# Designing a minibinder against ABC-three component system middle component 4

The target is ABC-three component system middle component 4, from Paenibacillaceae.

Target sequence: MNKLPFIIPERDLNLRISVVVMILDRLSYTKRKKVNLNLDKLAIYEFLVTQPFVLHELAKNDSKLPYFTLQENEKGSVRTKYINKKSLIDYSSIKELLQILLIYQFVKIERDKNEFFYVITEEGTEFIGEVESDYLYRVRELCDVISNFPNMSSSNLKKLINPILGV

Starting binder sequence: SIMEAIKNFVKDLQKQGVPEKQIVVILQVIILDLLVYGDKKPIDDILEEAQEKLKILQEVEKKKKEEENN

Co-folded model of the target and the binder:
Amino acid sequence: MNKLPFIIPERDLNLRISVVVMILDRLSYTKRKKVNLNLDKLAIYEFLVTQPFVLHELAKNDSKLPYFTLQENEKGSVRTKYINKKSLIDYSSIKELLQILLIYQFVKIERDKNEFFYVITEEGTEFIGEVESDYLYRVRELCDVISNFPNMSSSNLKKLINPILGV
Amino acid sequence: SIMEAIKNFVKDLQKQGVPEKQIVVILQVIILDLLVYGDKKPIDDILEEAQEKLKILQEVEKKKKEEENN
């Protein structure tokens, strides 16, 4: 059986919910316990944990970023998918998902200095703690890699990511 | 104004007896639409959609309460 590239179907809403709740669980706060996930970062981190080849290229290109090992099923090329995209961030799509998470009370919004941040709730923590999936355990590992990045603005993250995507 | 429309929406929910916790969640839903669309989506459409999402929130909490009592 040929090894398939690592691709998550974008229309699998339950899987995407679980990925985003995992991001909220692991990355809602910095190591200094400050709110971290604005809308831009949430979208960027979802992209990175669902495209671990890109995350690996970031770590490979900057010795200050934590290193990790790709799995064999994560080494596939995804360049055609990224060449055709105009923007890393689809605000409408992430907004709809966050509204679902608000309605199920897995996320809440906190304000800090005129900016809105997204933070996991106890209900969200319980939800993601009950999920048993090898894929989601891998997503958790990738979130933990990201948690060891130096604190960077979403603008600086995009500047690092865009050359890898050819944009 | 957008602020007056939201205030009137909240007052109407309070008069209907909607728990304050549910009103807070629905305000956060509204905030997301405002953050993404700004003035490109009429406030009346945002509030109408929020009313429909309130019904979903109420069904979610009703199911949670039934599971806790059983």
């Amino acid at each position: 059986m040929n090894k398939l590239p690592f691709i998550i179907p974008e229309r699998d809403l339950n899987l995407r919910i679980s990925v985003v709740v995992m991001i909220l669980d692991r990355l809602s706060y910095t190591k200094r316990k400050k709110v971290n996930l604005n809308l831009d970062k949430l979208a960027i981190y979802e992209f990175l944990v669902t495209q671990p080849f890109v995350l690996h290229e970031l770590a490979k290109n900057d010795s200050k970023l934590p290193y990790f090992t790709l799995q064999e099923n994560e080494k596939g090329s995804v360049r055609t998918k990224y060449i055709n995209k105009k923007s890393l961030i689809d605000y409408s799509s992430i907004k709809e998902l966050l509204q679902i998470l608000l309605i199920y009370q897995f996320v809440k919004i906190e304000r800090d200095k005129n900016e809105f941040f997204y933070v996991i709730t106890e209900e969200g923590t319980e939800f993601i703690g009950e999920v048993e999936s090898d894929y989601l355990y891998r997503v958790r590992e990738l979130c933990d890699v990201i948690s060891n990045f130096p604190n960077m603005s979403s603008s600086n993250l995009k500047k690092l990511i865009n050359p890898i995507l050819g944009v | 104004s957008i602020m007056e429309a939201i205030k009137n929406f909240v007052k109407d929910l309070q008069k209907q007896g909607v728990p304050e916790k549910q009103i807070v969640v629905i305000l956060q839903v509204i905030i997301l639409d405002l953050l993404v669309y700004g003035d490109k989506k009429p406030i009346d459409d945002i509030l109408e959609e929020a009313q429909e999402k309130l019904k979903i929130l109420q069904e979610v909490e009703k199911k949670k309460k039934e599971e806790e009592n059983n």

All structures and outcomes described here are computed predictions, and none has been measured in an experiment.

## Trial 1: L57F

What happens when binder L57, which rests against target I103 from helix 3, becomes phenylalanine?

Predicted binding is essentially unchanged, and the starting design remains the current lead. F57 keeps the contact with target I103 and also reaches Q105, while binder I56 loses touch with I103. The gain and the loss may offset each other.

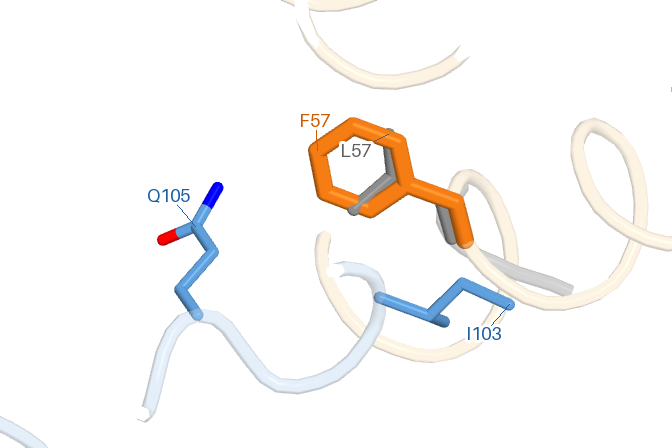
L57F beside target I103 and Q105, with the old side chain in gray, the new one in orange and target residues in blue. In every panel, a dashed line is a polar contact in that particular model; the text goes by what most predictions agree on, which may be fewer bonds.

## Trial 2: I56L

Binder I56 also lies against target I103. Does it matter if it becomes its isomer, leucine?

The mutation is predicted to be advantageous and is carried forward. L56 still touches target I103, binder V60 and K63 now meet target F6, and binder Q28 gains a hydrogen bond to the backbone of target I109. Moving the side chain's branch point may let helix 3 settle more closely against the target.

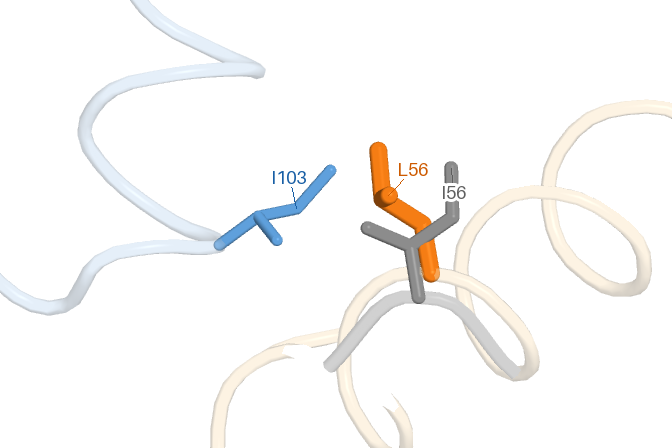
I56L shown with target I103.

## Trial 3: V29I

In helix 2, binder V29 touches target Q99 and L102 and makes a backbone hydrogen bond with Q99. What does the extra carbon of isoleucine do?

Predicted binding is improved, so the current lead becomes V29I/I56L. I29 gives up the interactions with target Q99 in this model and spans L102 and I103, while binder V25 picks up target Q105. A slightly larger branched side chain probably fills this hydrophobic patch better, even though binder L32 and Y37 lose some contacts.

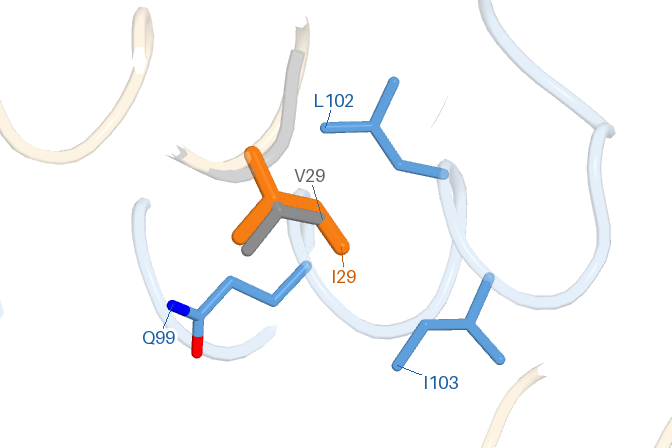
V29I with target Q99, L102 and I103.

## Trial 4: D33N

Binder D33 forms a salt bridge with target K95. How does neutral asparagine, of similar shape, compare?

D33N is expected to reduce affinity and is set aside. N33 lies against target K95 and hydrogen bonds to Q99. Binder E49 takes up a salt bridge with K95, but also comes near the negatively charged target E96. The likely lesson is that K95 is better paired with a negative charge at binder position 33.

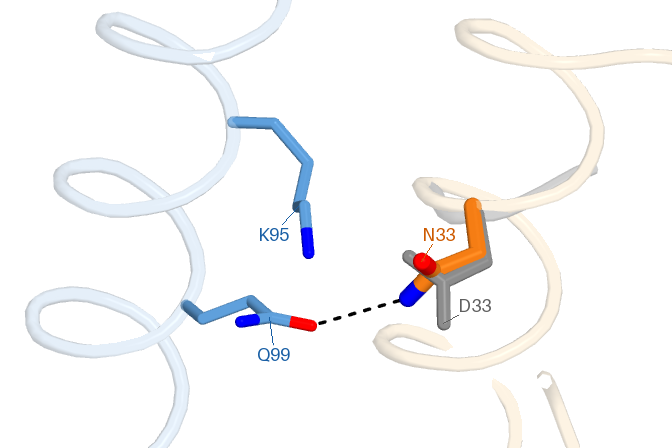
D33N next to target K95 and Q99.

## Trial 5: K53Y

What if binder K53, whose side chain runs along target I103, is replaced by tyrosine?

The calculation disfavors it, and the lysine stays. Y53 touches target Q99 and I103 and hydrogen bonds to Q99. Elsewhere, binder Q28 loses its hydrogen bond to target I109, and binder I31 loses contact with that same residue. Accommodating the large, rigid ring may shift helix 2 at a cost that outweighs the local gains.

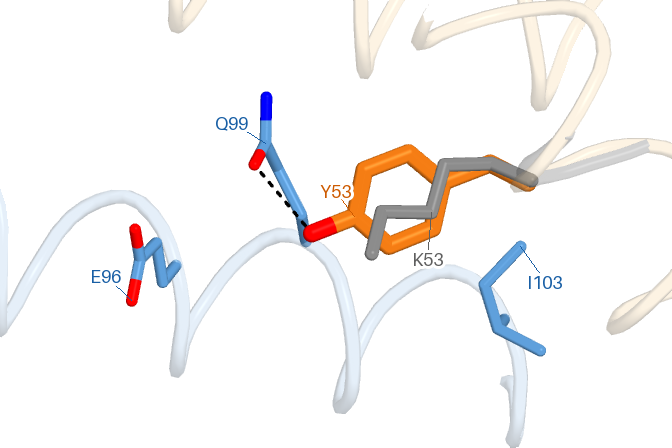
K53Y, with the old binder superimposed on the new pose, near target E96, Q99 and I103.

## Trial 6: V60L

Binder V60 sits against target I103 and Y104. How does the longer leucine fare there?

This variant is expected to be a weaker binder, so V60 is retained. L60 touches the same target residues, and no other contact changes, leaving the result unexplained. The site may simply suit a compact side chain.

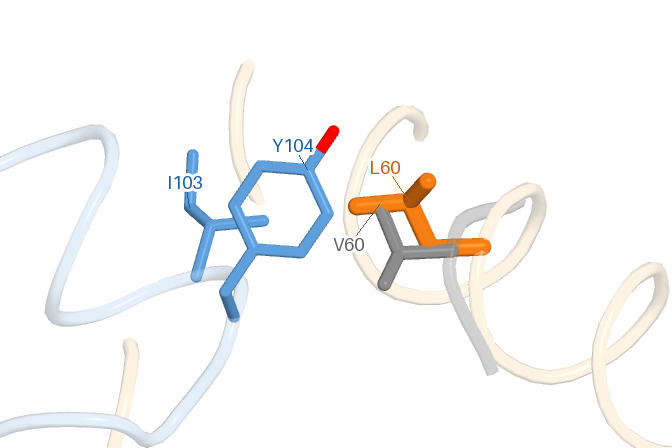
V60L alongside target I103 and Y104.

## Trial 7: L32M

Binder L32, in helix 2, nestles among target K95, L98 and Q99. What follows from exchanging it for methionine?

Predicted binding is greatly reduced, and the current lead stands. M32 keeps those neighbors and extends to target L102, I109 and Y118, but binder I29 loses target L102 and binder Q28 loses its hydrogen bond to target I109. The long, flexible chain may disturb the fit around it. Touching more of the target does not necessarily make a better design.

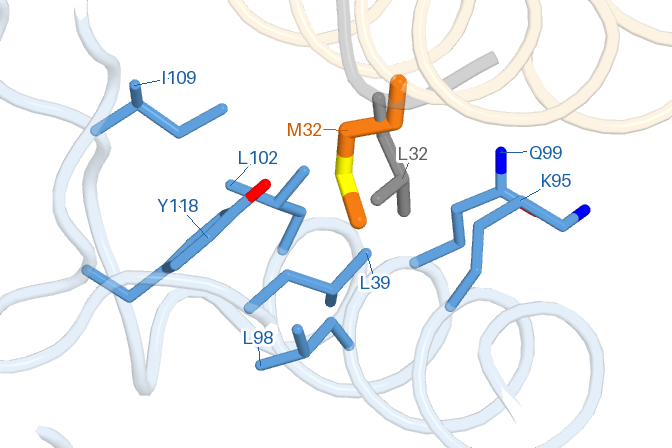
L32M among target L39, K95, L98, Q99, L102, I109 and Y118.

## Trial 8: Y37F

Binder Y37 leans on target K95. What is the effect of removing its hydroxyl group?

Y37F is predicted to be tolerated, but offers no clear gain and is not adopted. F37 rests on target K95 as the tyrosine does, with a mix of contacts gained and lost elsewhere. This suggests that the hydroxyl contributes little in the current lead.

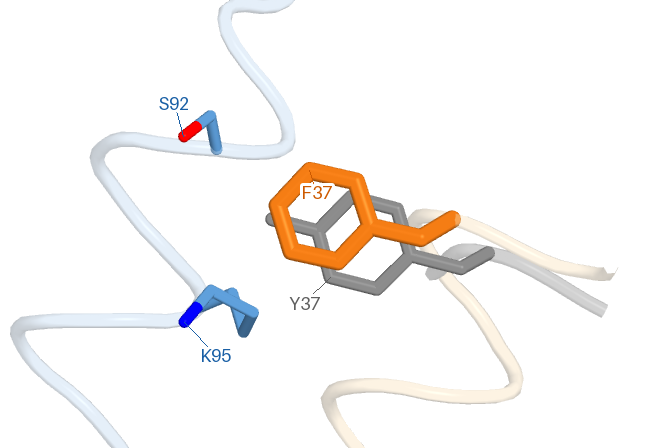
Y37F near target S92 and K95.

## Trial 9: V60R

What if binder V60, next to target I103 and Y104, becomes a long, positively charged arginine?

The mutation is predicted to be severely damaging and is dropped. R60 touches target Y104 and hydrogen bonds to its backbone, but no longer contacts I103. Together with V60L, this points to a preference for a small hydrophobic residue, whose fit the new hydrogen bond apparently cannot replace.

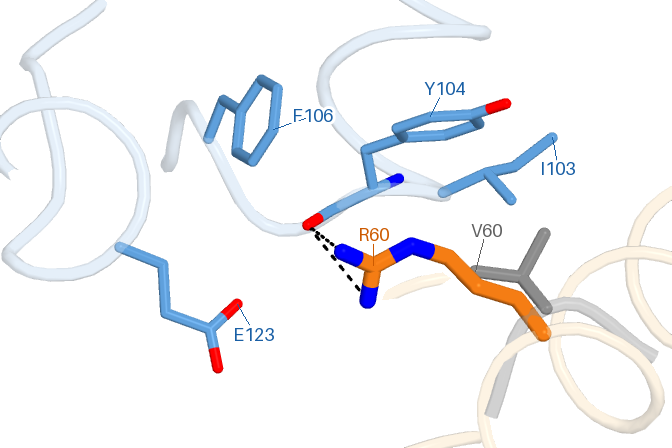
V60R with target I103, Y104, F106 and E123.

## Trial 10: V25A

Binder V25, in helix 2, touches target Q105. How does the design respond when it is trimmed to alanine?

Predicted binding is reduced, so the valine stays. A25 has no consistent contact with the target. Binder Q28 also loses its hydrogen bond to target I109, and binder L32 parts from target K95. Valine's bulk probably helps seat this end of the helix.

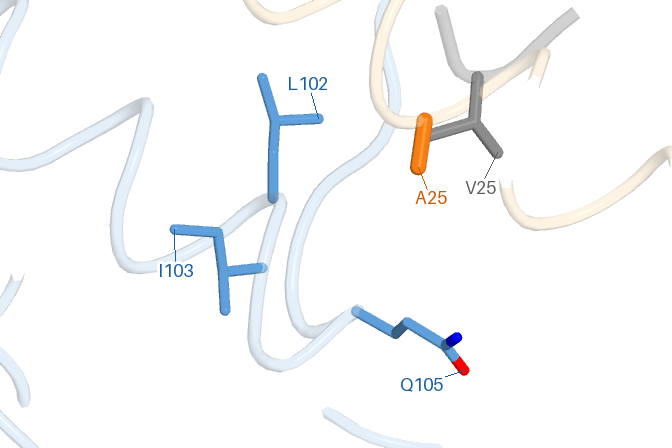
V25A shown with target L102, I103 and Q105.

## Trial 11: L32K

Binder L32 is surrounded by target K95, L98 and Q99. What does lysine do in its place?

L32K is strongly disfavored by the calculation and goes no further. The complex has no reliable predicted arrangement, so the new contacts cannot be described. A plausible cause is the cost of burying a positive charge in a largely hydrophobic site beside the positive target K95.

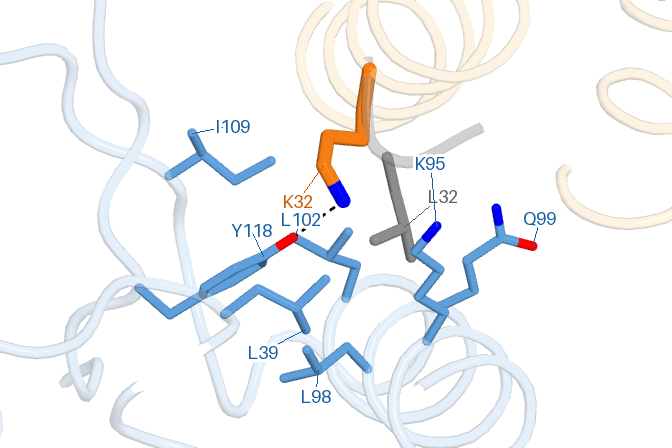
L32K with target L39, K95, L98, Q99, L102, I109 and Y118.

## Trial 12: Y37W

How does tryptophan compare with binder Y37, whose ring lies along target K95?

It is expected to reduce affinity, and the current lead keeps its tyrosine. W37 touches target S92 instead of K95, and binder V25 loses target Q105. Since tyrosine and phenylalanine both stay on the lysine and fare alike, a single six-membered ring seems the better match.

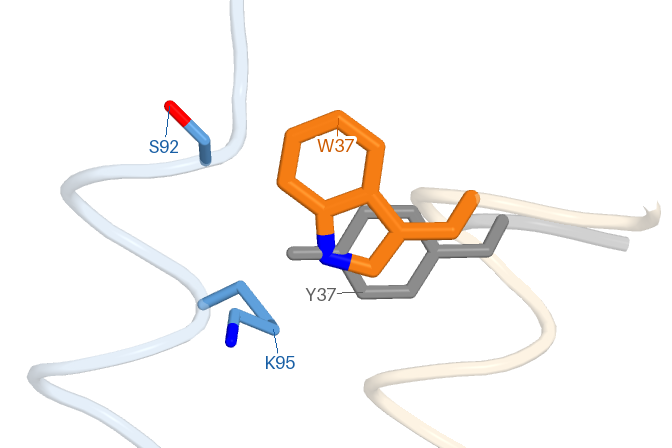
Y37W beside target S92 and K95.

## Trial 13: I29M

Binder I29 bridges target L102 and I103. What happens with unbranched methionine at this position?

The calculation disfavors the mutation, and I29 remains. M29 touches the same pair, but binder V25, L32 and K53 lose their contacts with target Q105, Q99 and I103, respectively. The stiffer, branched isoleucine may support the surrounding interface better.

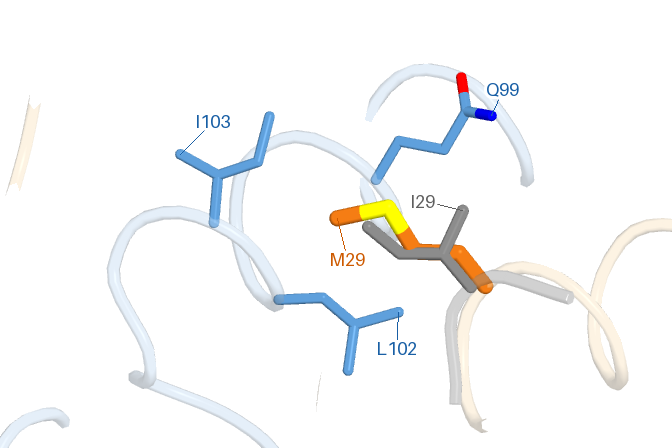
I29M near target Q99, L102 and I103.

## Trial 14: I29G

What if glycine removes the side chain that binder I29 places against target L102 and I103?

The result is expected to be a much weaker binder and is not kept. G29 makes a backbone hydrogen bond with target Q99 but leaves L102 and I103 untouched. Lost hydrophobic contact is the likely cause, and glycine may also destabilize helix 2.

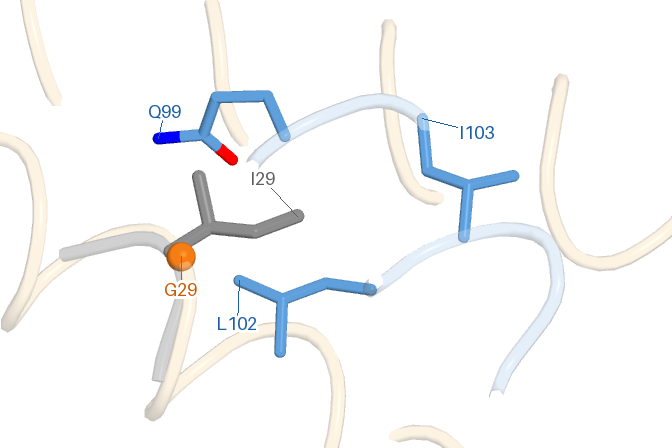
I29G with target Q99, L102 and I103.

## Trial 15: I31L

Binder I31, in helix 2, contacts target I109 and F116, both in strands. What comes of changing it to leucine?

I31L is expected to enhance affinity, making V29I/I31L/I56L the current lead. L31 keeps target F116 and lets go of I109, and binder Q28 loses its hydrogen bond there. Meanwhile, binder L32 reaches target Y118, and binder I29 and K53 gain hydrogen bonds with target Q99. Leucine may fit F116 or the helix better, but similar shifts appear in disfavored variants, so the contacts alone do not explain the gain.

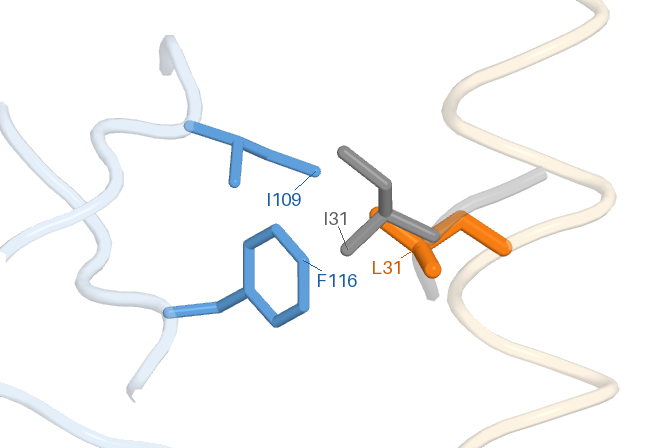
I31L next to target I109 and F116.

## Trial 16: K53H

Binder K53 now touches target Q99 and I103, hydrogen bonds to Q99 and sits near the like charge of target K95. How does histidine perform here?

Predicted binding is about the same, and the current lead is unchanged. H53 keeps only the contact with target I103. Elsewhere, binder K41 approaches target K95 and binder K63 meets target F6. Relief of charge repulsion at position 53 may balance the lost hydrogen bond, and this smaller ring seems easier to accommodate than tyrosine.

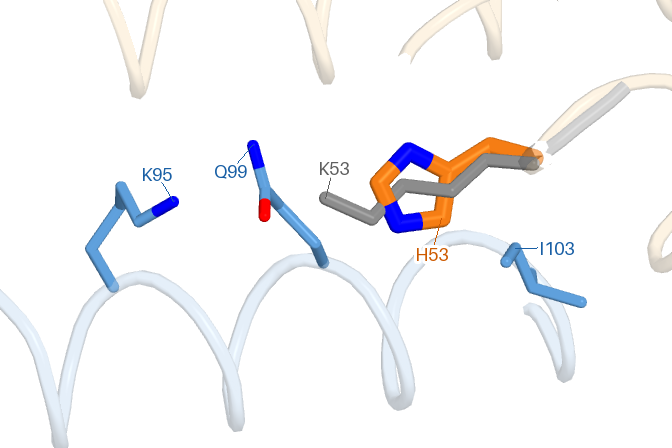
K53H alongside target K95, Q99 and I103.

## Trial 17: I29G

With L31 in place, binder I29 touches target Q99, L102 and I103 and has a backbone hydrogen bond with Q99. How does glycine fare in this setting?

It is predicted to be damaging, so isoleucine is retained. G29 preserves only the backbone hydrogen bond. Binder Q28 and L31 gain interactions with target I109, but these apparently cannot make up for the hydrophobic contacts lost at target L102 and I103.

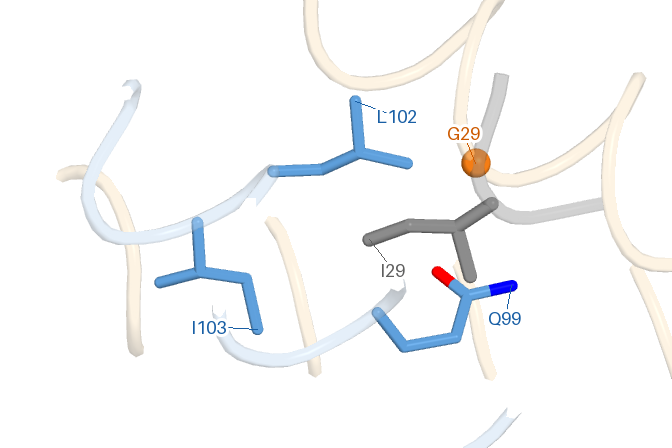
I29G shown against target Q99, L102 and I103.

## Trial 18: I29M

And what does methionine do in this same lead, where binder I29 lies across target Q99, L102 and I103?

Predicted binding is sharply reduced, and the mutation is set aside. M29 keeps all of isoleucine's partners, and the only loss is the contact between binder L32 and target Q99. That hardly explains so large an effect, although the trials at position 29 consistently suggest that a branched shape matters.

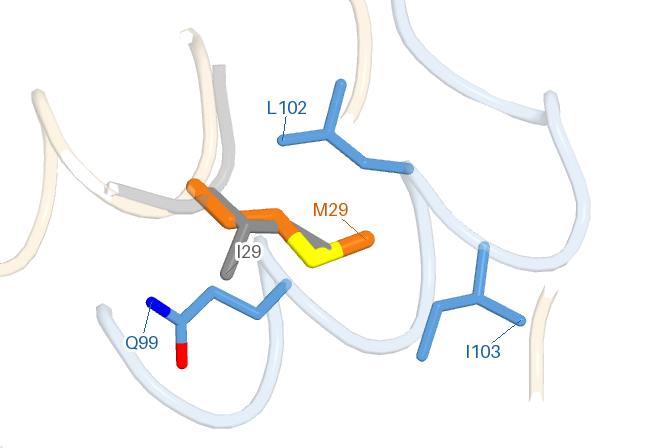
I29M beside target Q99, L102 and I103.

## Trial 19: E67K

Binder E67, near the end of helix 3, has no persistent contact with the target. What does reversing its charge with lysine do?

E67K is predicted to be tolerated, with no clear benefit, and is not carried forward. Binder K67 and K63 both come to rest on target F6. These contacts involve flexible side chains at the edge of the interface and probably add little.

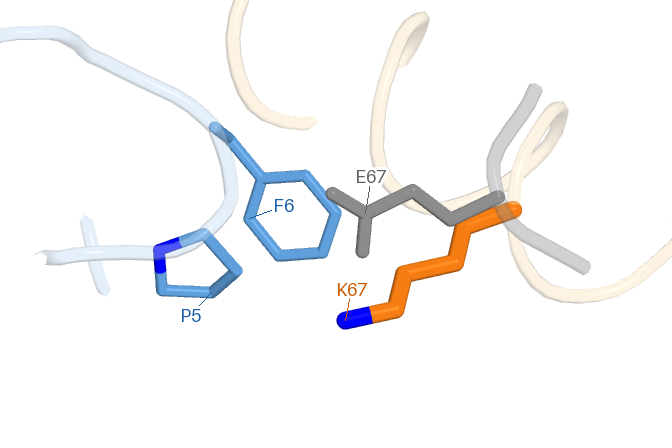
E67K near target P5 and F6.

## Which design comes out best?

The best design is V29I/I31L/I56L. It is expected to be a much stronger binder than the starting design, and its interface is predicted with confidence.

Final binder sequence: SIMEAIKNFVKDLQKQGVPEKQIVVILQIILLDLLVYGDKKPIDDILEEAQEKLKLLQEVEKKKKEEENN

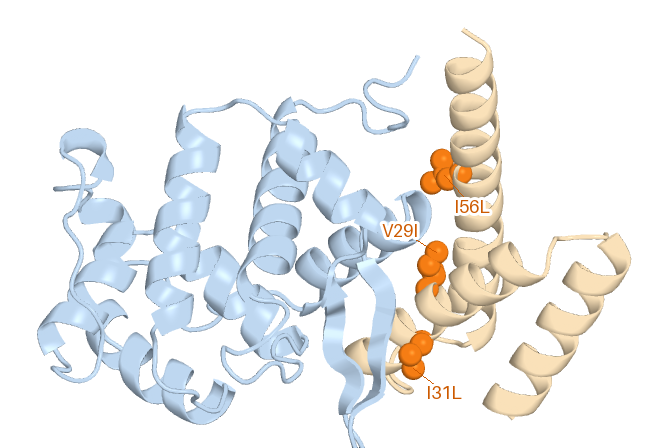
The whole final complex, with the target in pale blue, the binder in pale orange and the side chains changed by V29I/I31L/I56L as orange spheres.

## What does this target want from a binder?

The predictions favor a largely hydrophobic face with closely matched side-chain shapes. Binder helix 2 supplies its center: isoleucine at position 29 over target Q99, L102 and I103, and leucine at 32 among target K95, L98, Q99 and Y118. Valine is preferred to alanine at binder position 25, and leucine to isoleucine at 31, against target F116. Binder Q28, L35 and V36 also contact the target, but no trial varies them.

Around target K95, the calculation favors a negative charge at binder position 33 and tyrosine or phenylalanine at 37. Binder helix 3 covers target I103 and Y104, where the preferred residues are leucine at 56 and a compact valine at 60. There is more freedom at binder position 57, which accepts leucine or phenylalanine, at 53, which accepts lysine or histidine, and at 67, which accepts either charge.

The predictions argue against methionine at binder positions 29 and 32, glycine at 29, a positive charge at 32 or 60, and neutralizing D33. They also disfavor the added bulk of tryptophan at 37, tyrosine at 53 and leucine at 60. Every predicted gain here comes from a small exchange between branched hydrophobic residues already at the interface.